Client: How does a nanobody grip a site where aromatic rings and greasy side chains lie among acids and bases? My target is a DUF1398 family protein from Actinospica.

Target sequence: MTAHELVAAAQQRGFAARPKVEGFPYLAEALRAAGVLRHEFLVPTATSLYTTTAGSAVLPSGRPVVTEPADVPAWNRSALLTAIEADKQGGEFPDFVAACWNAGVTRWIIDTAERTCTYVGGTEDDRYVENYPAVELP

Starting nanobody: QVQLQESGGGLVQAGGSLRLSCVASGRSIEDYYMVWFRQAPGKERKFVAAIGVTQTYYAESVKGRFTISRDNAKNTVHLQMNSLKPEDTAVYYCHSETEFRYRDYWGKGTQVTVSS

This is the structural model for those sequences.
Amino acid sequence: MTAHELVAAAQQRGFAARPKVEGFPYLAEALRAAGVLRHEFLVPTATSLYTTTAGSAVLPSGRPVVTEPADVPAWNRSALLTAIEADKQGGEFPDFVAACWNAGVTRWIIDTAERTCTYVGGTEDDRYVENYPAVELP
Amino acid sequence: QVQLQESGGGLVQAGGSLRLSCVASGRSIEDYYMVWFRQAPGKERKFVAAIGVTQTYYAESVKGRFTISRDNAKNTVHLQMNSLKPEDTAVYYCHSETEFRYRDYWGKGTQVTVSS
């Protein structure tokens, strides 16, 4: 099984298992159980890099926010926290991606073992870490 | 407000075909994985097919018989169902998904009934 096939199968299980609210931990657990170690989302291009036990896979995940050369916006932790809260309250995914970009986020990194999502900006110090709970798949 | 509206279900004899449609409003399907699930009476909801940006996925039980497609300009996803079997009888639901957090909405579904 190739890396992108492994990711696809895990996504299918996760999509089927997750509830309509607070469902991300179930998707993440399906990914972990299938052998996905890390999912990095590159915000400006809306592309995903999955690191798995079967190698790495790149998926085009959405429409790019940035289509021309651009500087990374200044890191704004308060704007990022607002975007995260809005997303948890039921915002649209492309709005979240754009809000993250405008807050200076270049990528976020999901570590399936530690159950963290780390938002990273343009400099080494531009970081914010959030946790998500452990769940059991049905 | 976001709505997904399924249509195209009905009663069909085994071996027949149906084409389901799902029209989205309030949400651009281009930014989401679009997924069909189905639920037979007394059973759990099961994955049928999904279409991401470029990739398609199918449950093993429908491979070669069902084809998922999307028309981003019409904000519509389709499920072409050929060689239908009584086992395909279910309510079919269209759903949008992401690789991260989201709030979704499920429609009422569309009934597909395959008689033997």
């Amino acid at each position: 099984m190739t890396a992108h096939e492994l990711v696809a199968a895990a996504q299918q299980r996760g999509f089927a298992a997750r509830p309509k609210v607070e469902g991300f931990p179930y998707l993440a657990e399906a990914l972990r159980a299938a052998g996905v170690l890390r999912h990095e989302f590159l915000v400006p291009t809306a592309t995903s890099l999955y690191t798995t036990t079967a190698g790495s896979a790149v998926l085009p995940s959405g429409r790019p926010v940035v289509t021309e050369p651009a500087d990374v916006p200044a890191w704004n932790r308060s704007a990022l926290l607002t975007a995260i809260e809005a997303d948890k309250q039921g915002g649209e995914f492309p709005d979240f991606v754009a809000a993250c970009w405008n807050a200076g986020v270049t990528r976020w990194i999901i570590d399936t073992a530690e159950r963290t999502c780390t938002y990273v900006g343009g400099t080494e110090d531009d970081r914010y870490v959030e946790n998500y709970p452990a769940v059991e798949l049905p | 407000q976001v709505q997904l509206q399924e249509s195209g279900g009905g009663l069909v004899q085994a071996g027949g075909s149906l084409r389901l449609s799902c029209v989205a409003s309030g949400r651009s399907i281009e930014d989401y994985y679009m997924v069909w699930f189905r639920q037979a009476p007394g059973k759990e909801r099961k994955f049928v097919a999904a279409i991401g940006v470029t990739q398609t996925y199918y449950a093993e039980s429908v491979k070669g018989r069902f084809t998922i497609s999307r028309d981003n300009a019409k904000n519509t996803v389709h499920l072409q169902m050929n060689s239908l079997k009584p086992e395909d009888t279910a309510v079919y639901y269209c759903h949008s998904e992401t690789e991260f957090r989201y709030r979704d909405y499920w429609g009422k579904g569309t009934q597909v009934t395959v008689s033997s």

Consultant: It has to cover nonpolar surface while giving buried polar groups partners. All structures and binding effects here are computed, not measured. Numbering runs sequentially along each chain, and each trial is compared with the parent, the best design so far.

Client: What about D31->L, T98->I and Y102->L together?

Consultant: Binder D31 forms a salt bridge with target R63, while the T98 backbone and Y102 hydrogen-bond to target R18. The trial ranks far lower. No reliable pose emerges; lost polar pairing may contribute, but the changes can't be separated.

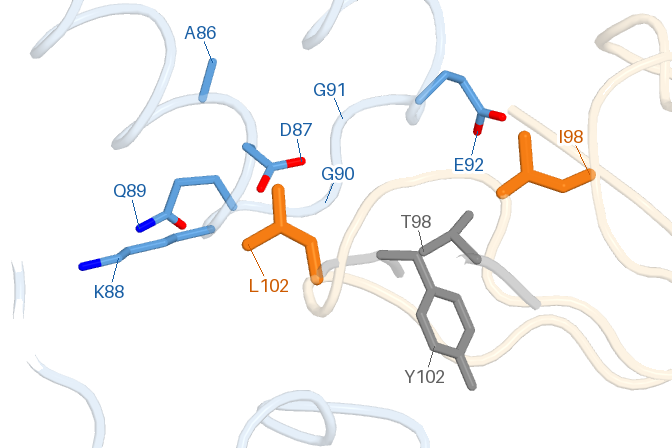
Y102->L and T98->I overlaid on the parent's pose near target D87 to E92, with old side chains gray, new ones orange and the target blue. Throughout, dashed lines are the polar contacts of just the one model drawn; the discussion ignores those that don't recur across predictions.

Client: And E99->W, R101->L and D104->E?

Consultant: In CDR3, E99 hydrogen-bonds to target S48, Y50 and S61, R101 pairs with target D87 and E130, and D104 touches target K20. This ranks far worse, without a dependable structure. Tryptophan may be too bulky for that polar spot, though it isn't tested alone.

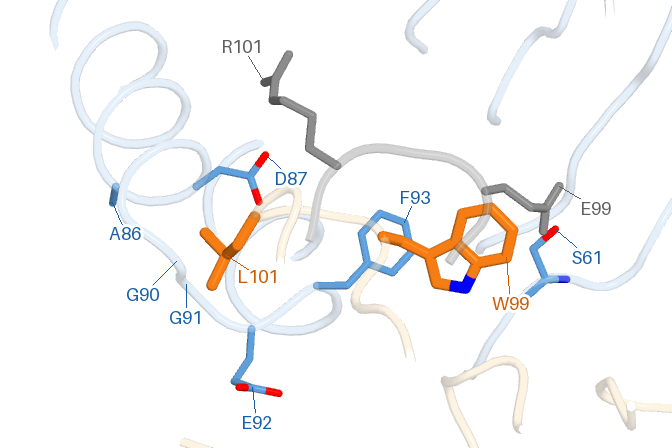
E99->W and R101->L overlaid on the parent's pose near target S61, D87 and F93.

Client: What does Y33->F do?

Consultant: This CDR1 tyrosine rests against target Q11 and F15, hydrogen-bonding to Q11. The modelled interaction gets weaker. Phenylalanine keeps the packing but loses the bond, which seems to matter in this parent.

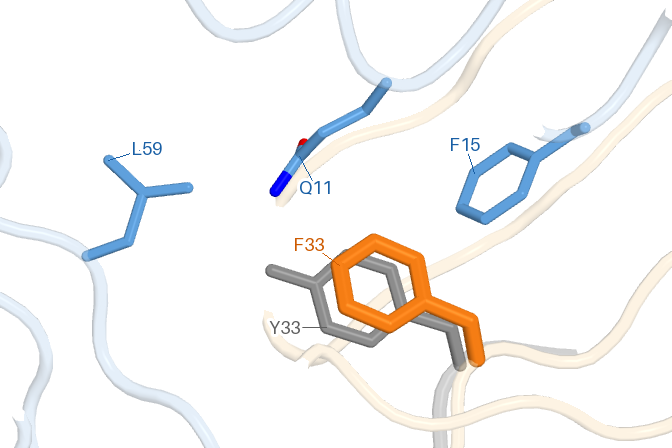
Y33->F beside target Q11 and F15.

Client: How about R101->N?

Consultant: Besides its salt bridges, the arginine touches target K88 and hydrogen-bonds to target Y119. The variant ranks higher and becomes the parent. Asparagine only grazes target F24, D87, F93 and nearby glycines, and binder E99 loses its bonds to target S48 and S61. The contacts don't readily explain the gain; perhaps a smaller, neutral residue lets the loop settle.

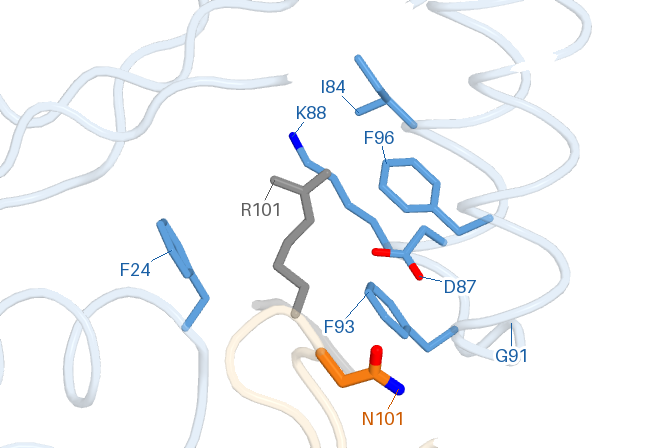
R101->N among target F24, D87, K88 and F93.

Client: And Y33->F on this parent?

Consultant: The tyrosine still bonds to target Q11 and touches F15. This time the rank is about level, so the parent stays. Phenylalanine retains the F15 contact and binder E99 now meets target Q11, so the hydroxyl's value seems to depend on its surroundings.

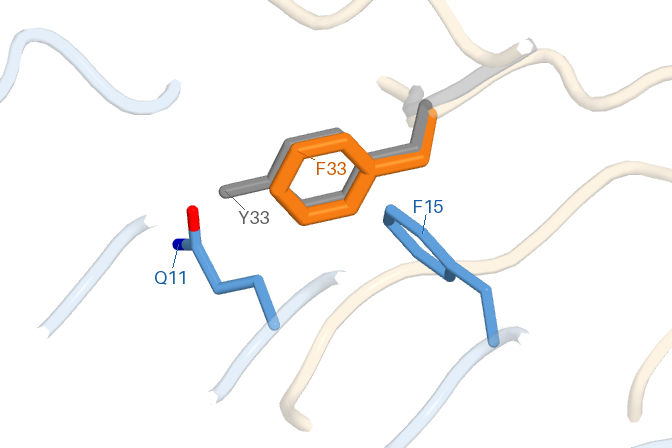
Y33->F with target Q11 and F15.

Client: Suppose Y33->F comes with Y102->W and D104->G?

Consultant: Y33 has those same partners. In CDR3, Y102 now lies against target F24 and K88, and D104 sits near target E22, a like charge. The trial scores far above the parent, and all three changes carry forward. W102 additionally reaches target P25, and the G104 backbone hydrogen-bonds to E22. Since Y33->F alone is neutral, broader ring packing, relieved repulsion or both probably account for it.

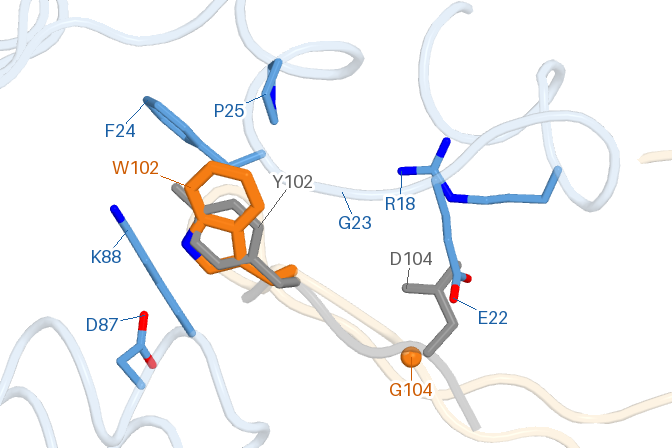
Y102->W and D104->G near target E22, F24, P25 and K88.

Client: What happens with V53->P?

Consultant: This CDR2 valine leans on target P60 and S61. The change is expected to reduce affinity greatly. Proline only brushes P60, and framework contacts with target F15 and A16 are lost, suggesting that its rigid ring shifts how the binder sits.

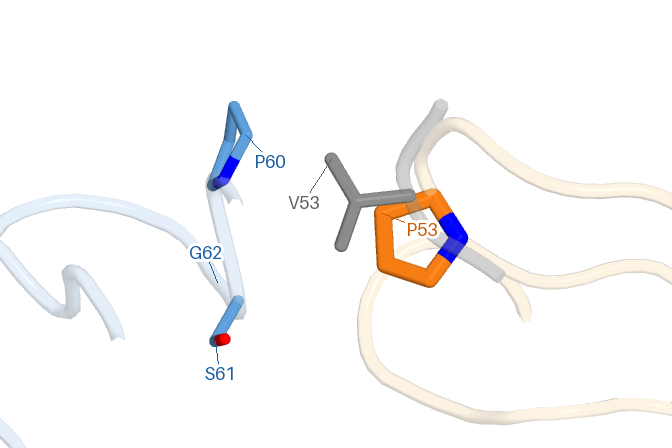
V53->P beside target P60, S61 and G62.

Client: And Y32->N, F100->W and G104->L?

Consultant: Binder Y32 hydrogen-bonds to target E92 and covers F93 and P94. Binder F100 nestles among target H39, F41, F93, W108 and I110, and G104 bonds to target E22. The combination ranks far lower, with no trustworthy pose. Lost aromatic packing and crowding are both plausible.

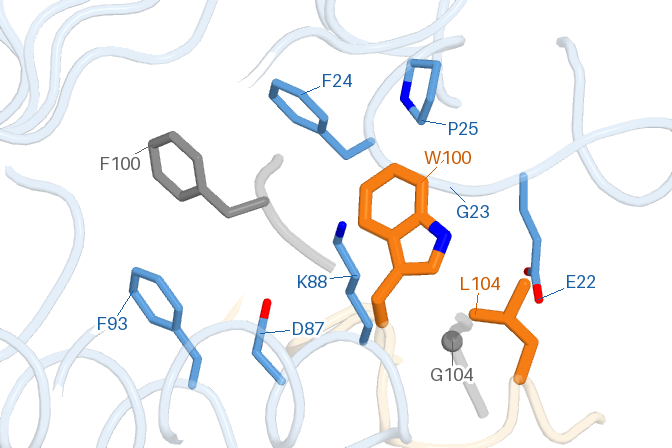
F100->W and G104->L overlaid on the parent's pose near target E22, F24 and F93.

Client: What about F100->I by itself?

Consultant: The phenylalanine occupies that largely aromatic pocket. Isoleucine scores far below it. No reliable complex results, but hydrophobicity alone appears insufficient: a short, branched chain probably can't fill the space of a flat ring.

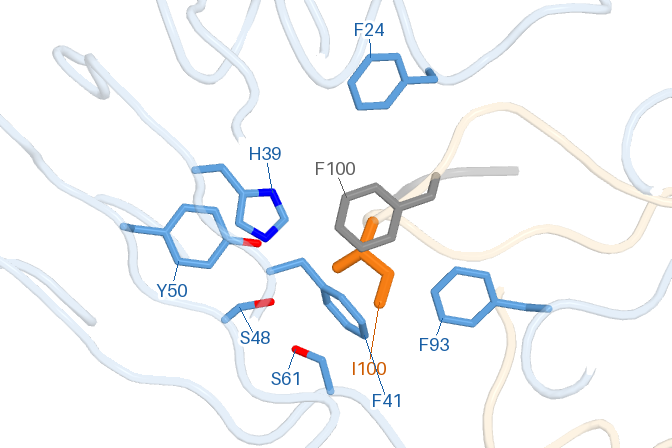
F100->I among target H39, F41 and F93.

Client: And T54->W?

Consultant: This CDR2 threonine touches target P60. The modelled interaction gets much weaker. Tryptophan still meets only P60, while binder F37 and F47 lose target F15 and A16 respectively. Despite new CDR3 contacts with target S61, the bulk may tilt the framework away.

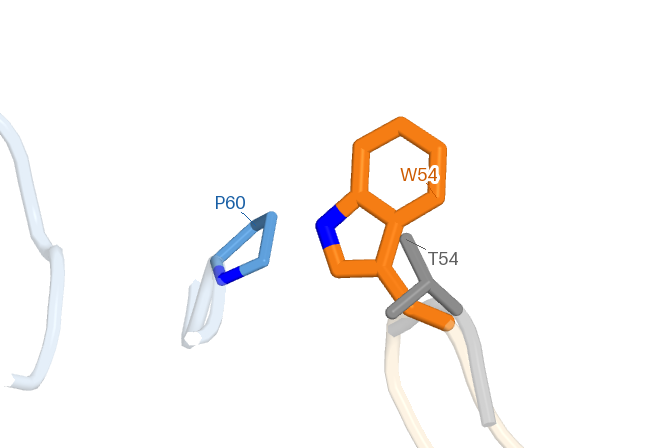
T54->W beside target P60.

Client: How does Y57->E fare?

Consultant: This CDR2 tyrosine lies along the target helix at A8, Q11, Q12 and F15, hydrogen-bonding to Q11. Glutamate ranks far worse. Its placement is uncertain, but it likely sacrifices broad ring packing and brings a charge with no partner.

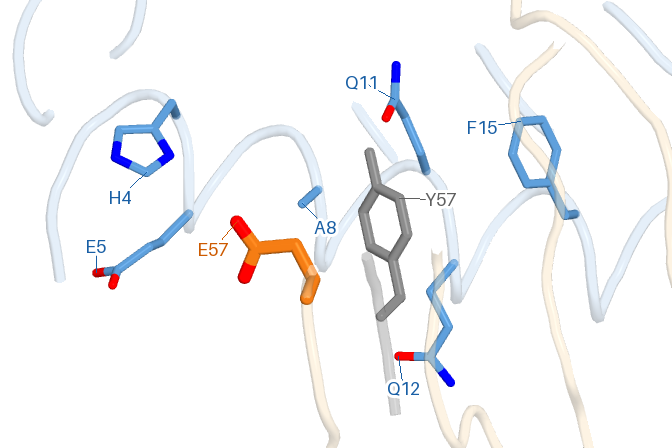
Y57->E near target A8, Q11, Q12 and F15.

Client: What of Y32->R, Y58->A and R103->E?

Consultant: Binder Y32 holds target E92 through P94, the Y58 backbone bonds to target Q12, and R103 skims target E22, Q89 and G90. The set scores far below the parent and gives no dependable pose. Losing the Y32 ring or putting an acid near E22 could each contribute.

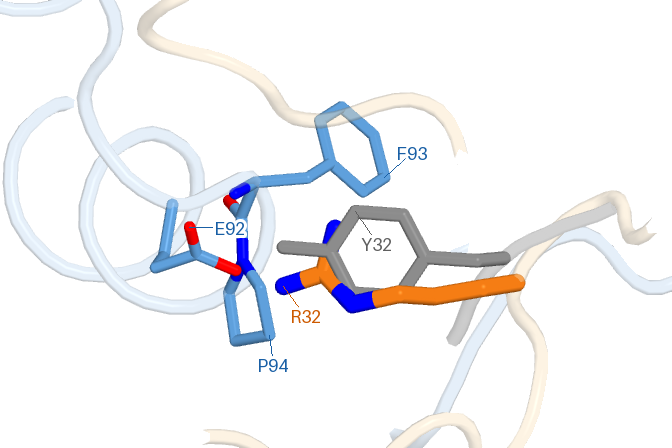
Y32->R overlaid on the parent's pose at target E92, F93 and P94.

Client: And S28->T, E97->P and N101->Q?

Consultant: Binder S28 grazes target R63, E97 touches target F15 and pairs with R18, and N101 bonds backbone to backbone with target F24. This ranks far lower, leaving the pose unresolved. Proline removes the charge and may distort CDR3, but this trial doesn't isolate it.

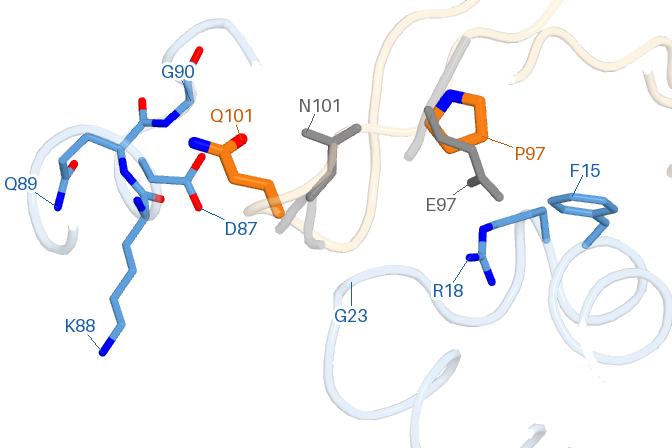
N101->Q and E97->P overlaid on the parent's pose near target F15, R18 and D87.

Client: What does T98->F do?

Consultant: This CDR3 threonine sits against target F93. The change is expected to reduce affinity sharply. Phenylalanine also touches F93, but binder Y32 loses its hold on target F93 and P94. The new ring seems to displace the tyrosine, and added contacts with target E92 and D95 don't compensate.

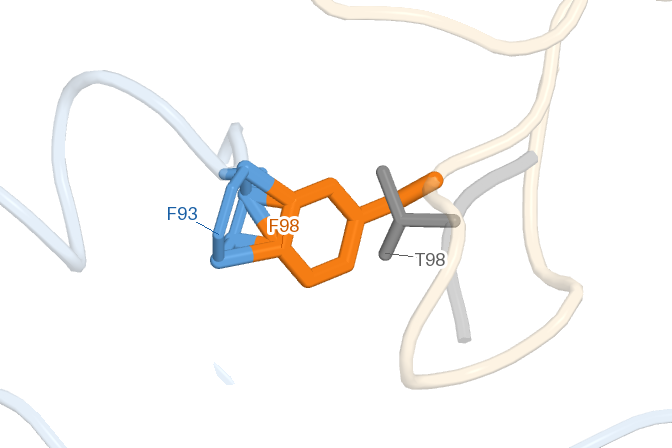
T98->F beside target F93.

Client: How about F33->S, F100->E and N101->V?

Consultant: Binder F33 covers target F15, F100 fills the aromatic pocket, and N101 holds the backbone of target F24. The trial ranks far worse, with no credible pose. Burying a charge in that pocket is a likely cost, though the other changes may add to it.

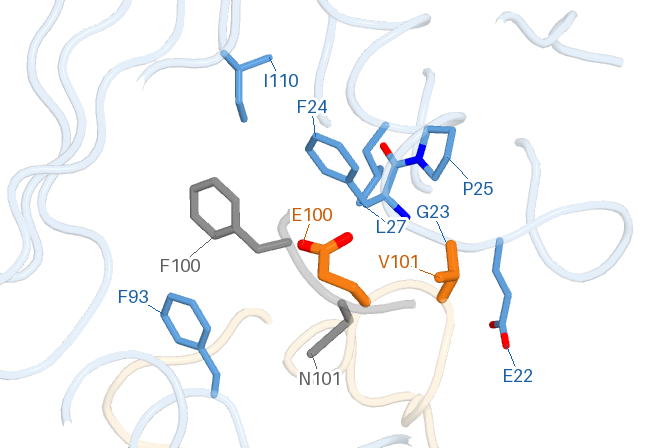
F100->E and N101->V overlaid on the parent's pose near target F24, F93 and I110.

Client: And N101->Q alone?

Consultant: The asparagine's contact is that backbone bond to target F24. Glutamine ranks higher and is kept. It preserves the bond, adds hydrogen bonds to target D87 and the G91 backbone, and rests against target F93. One extra methylene apparently brings the amide within reach. This suggests that the earlier drop involves its companions, E97->P or S28->T.

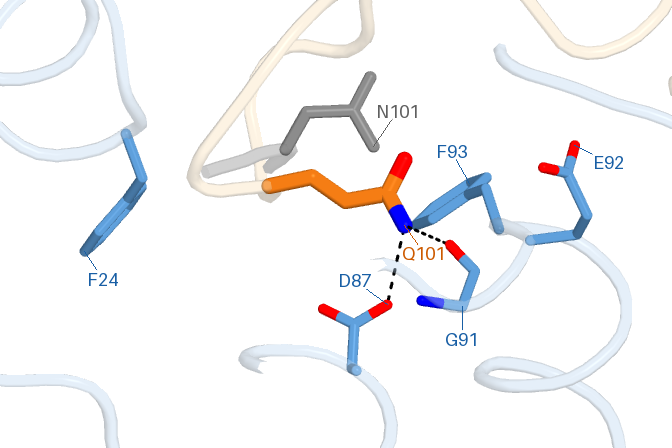
N101->Q among target F24, D87, G91 and F93.

Client: Which design is best overall?

Consultant: The one carrying Y33->F, R101->Q, Y102->W and D104->G. It ranks far better than the start, with a confidently predicted interface.

Its sequence: QVQLQESGGGLVQAGGSLRLSCVASGRSIEDYFMVWFRQAPGKERKFVAAIGVTQTYYAESVKGRFTISRDNAKNTVHLQMNSLKPEDTAVYYCHSETEFQWRGYWGKGTQVTVSS

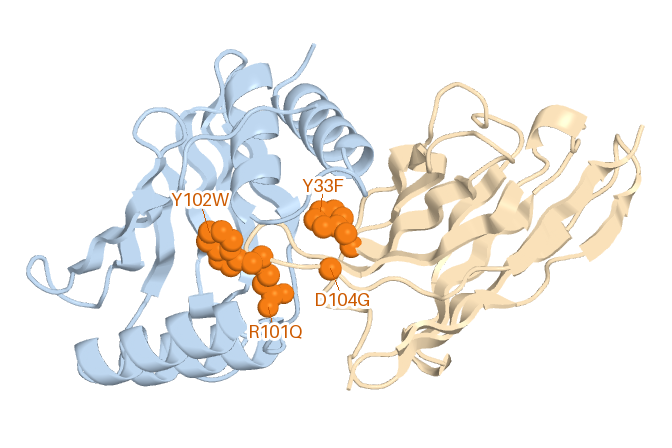
The whole final complex, target pale blue and binder pale orange, with side chains that differ from the start as orange spheres.

Client: So what does this target want from a binder?

Consultant: The predictions favor well-fitted rings: phenylalanine at binder position 100 in the aromatic pocket, tyrosine at 57 along the helix, and probably tyrosine at 32 over target F93 and P94. At binder 33, phenylalanine or tyrosine can cover target F15, depending on context.

Around those rings, they favor a neutral amide at 101, preferably glutamine, and tryptophan at 102 together with glycine at 104. Binder D31, E97 and E99 keep their polar partners, target R63, R18 and Y50 respectively, though none is tested alone.

They disfavor proline at 53, large rings at 54 or 98, an acid at 57 and isoleucine at 100. Added bulk seems useful only where it leaves neighboring contacts in place.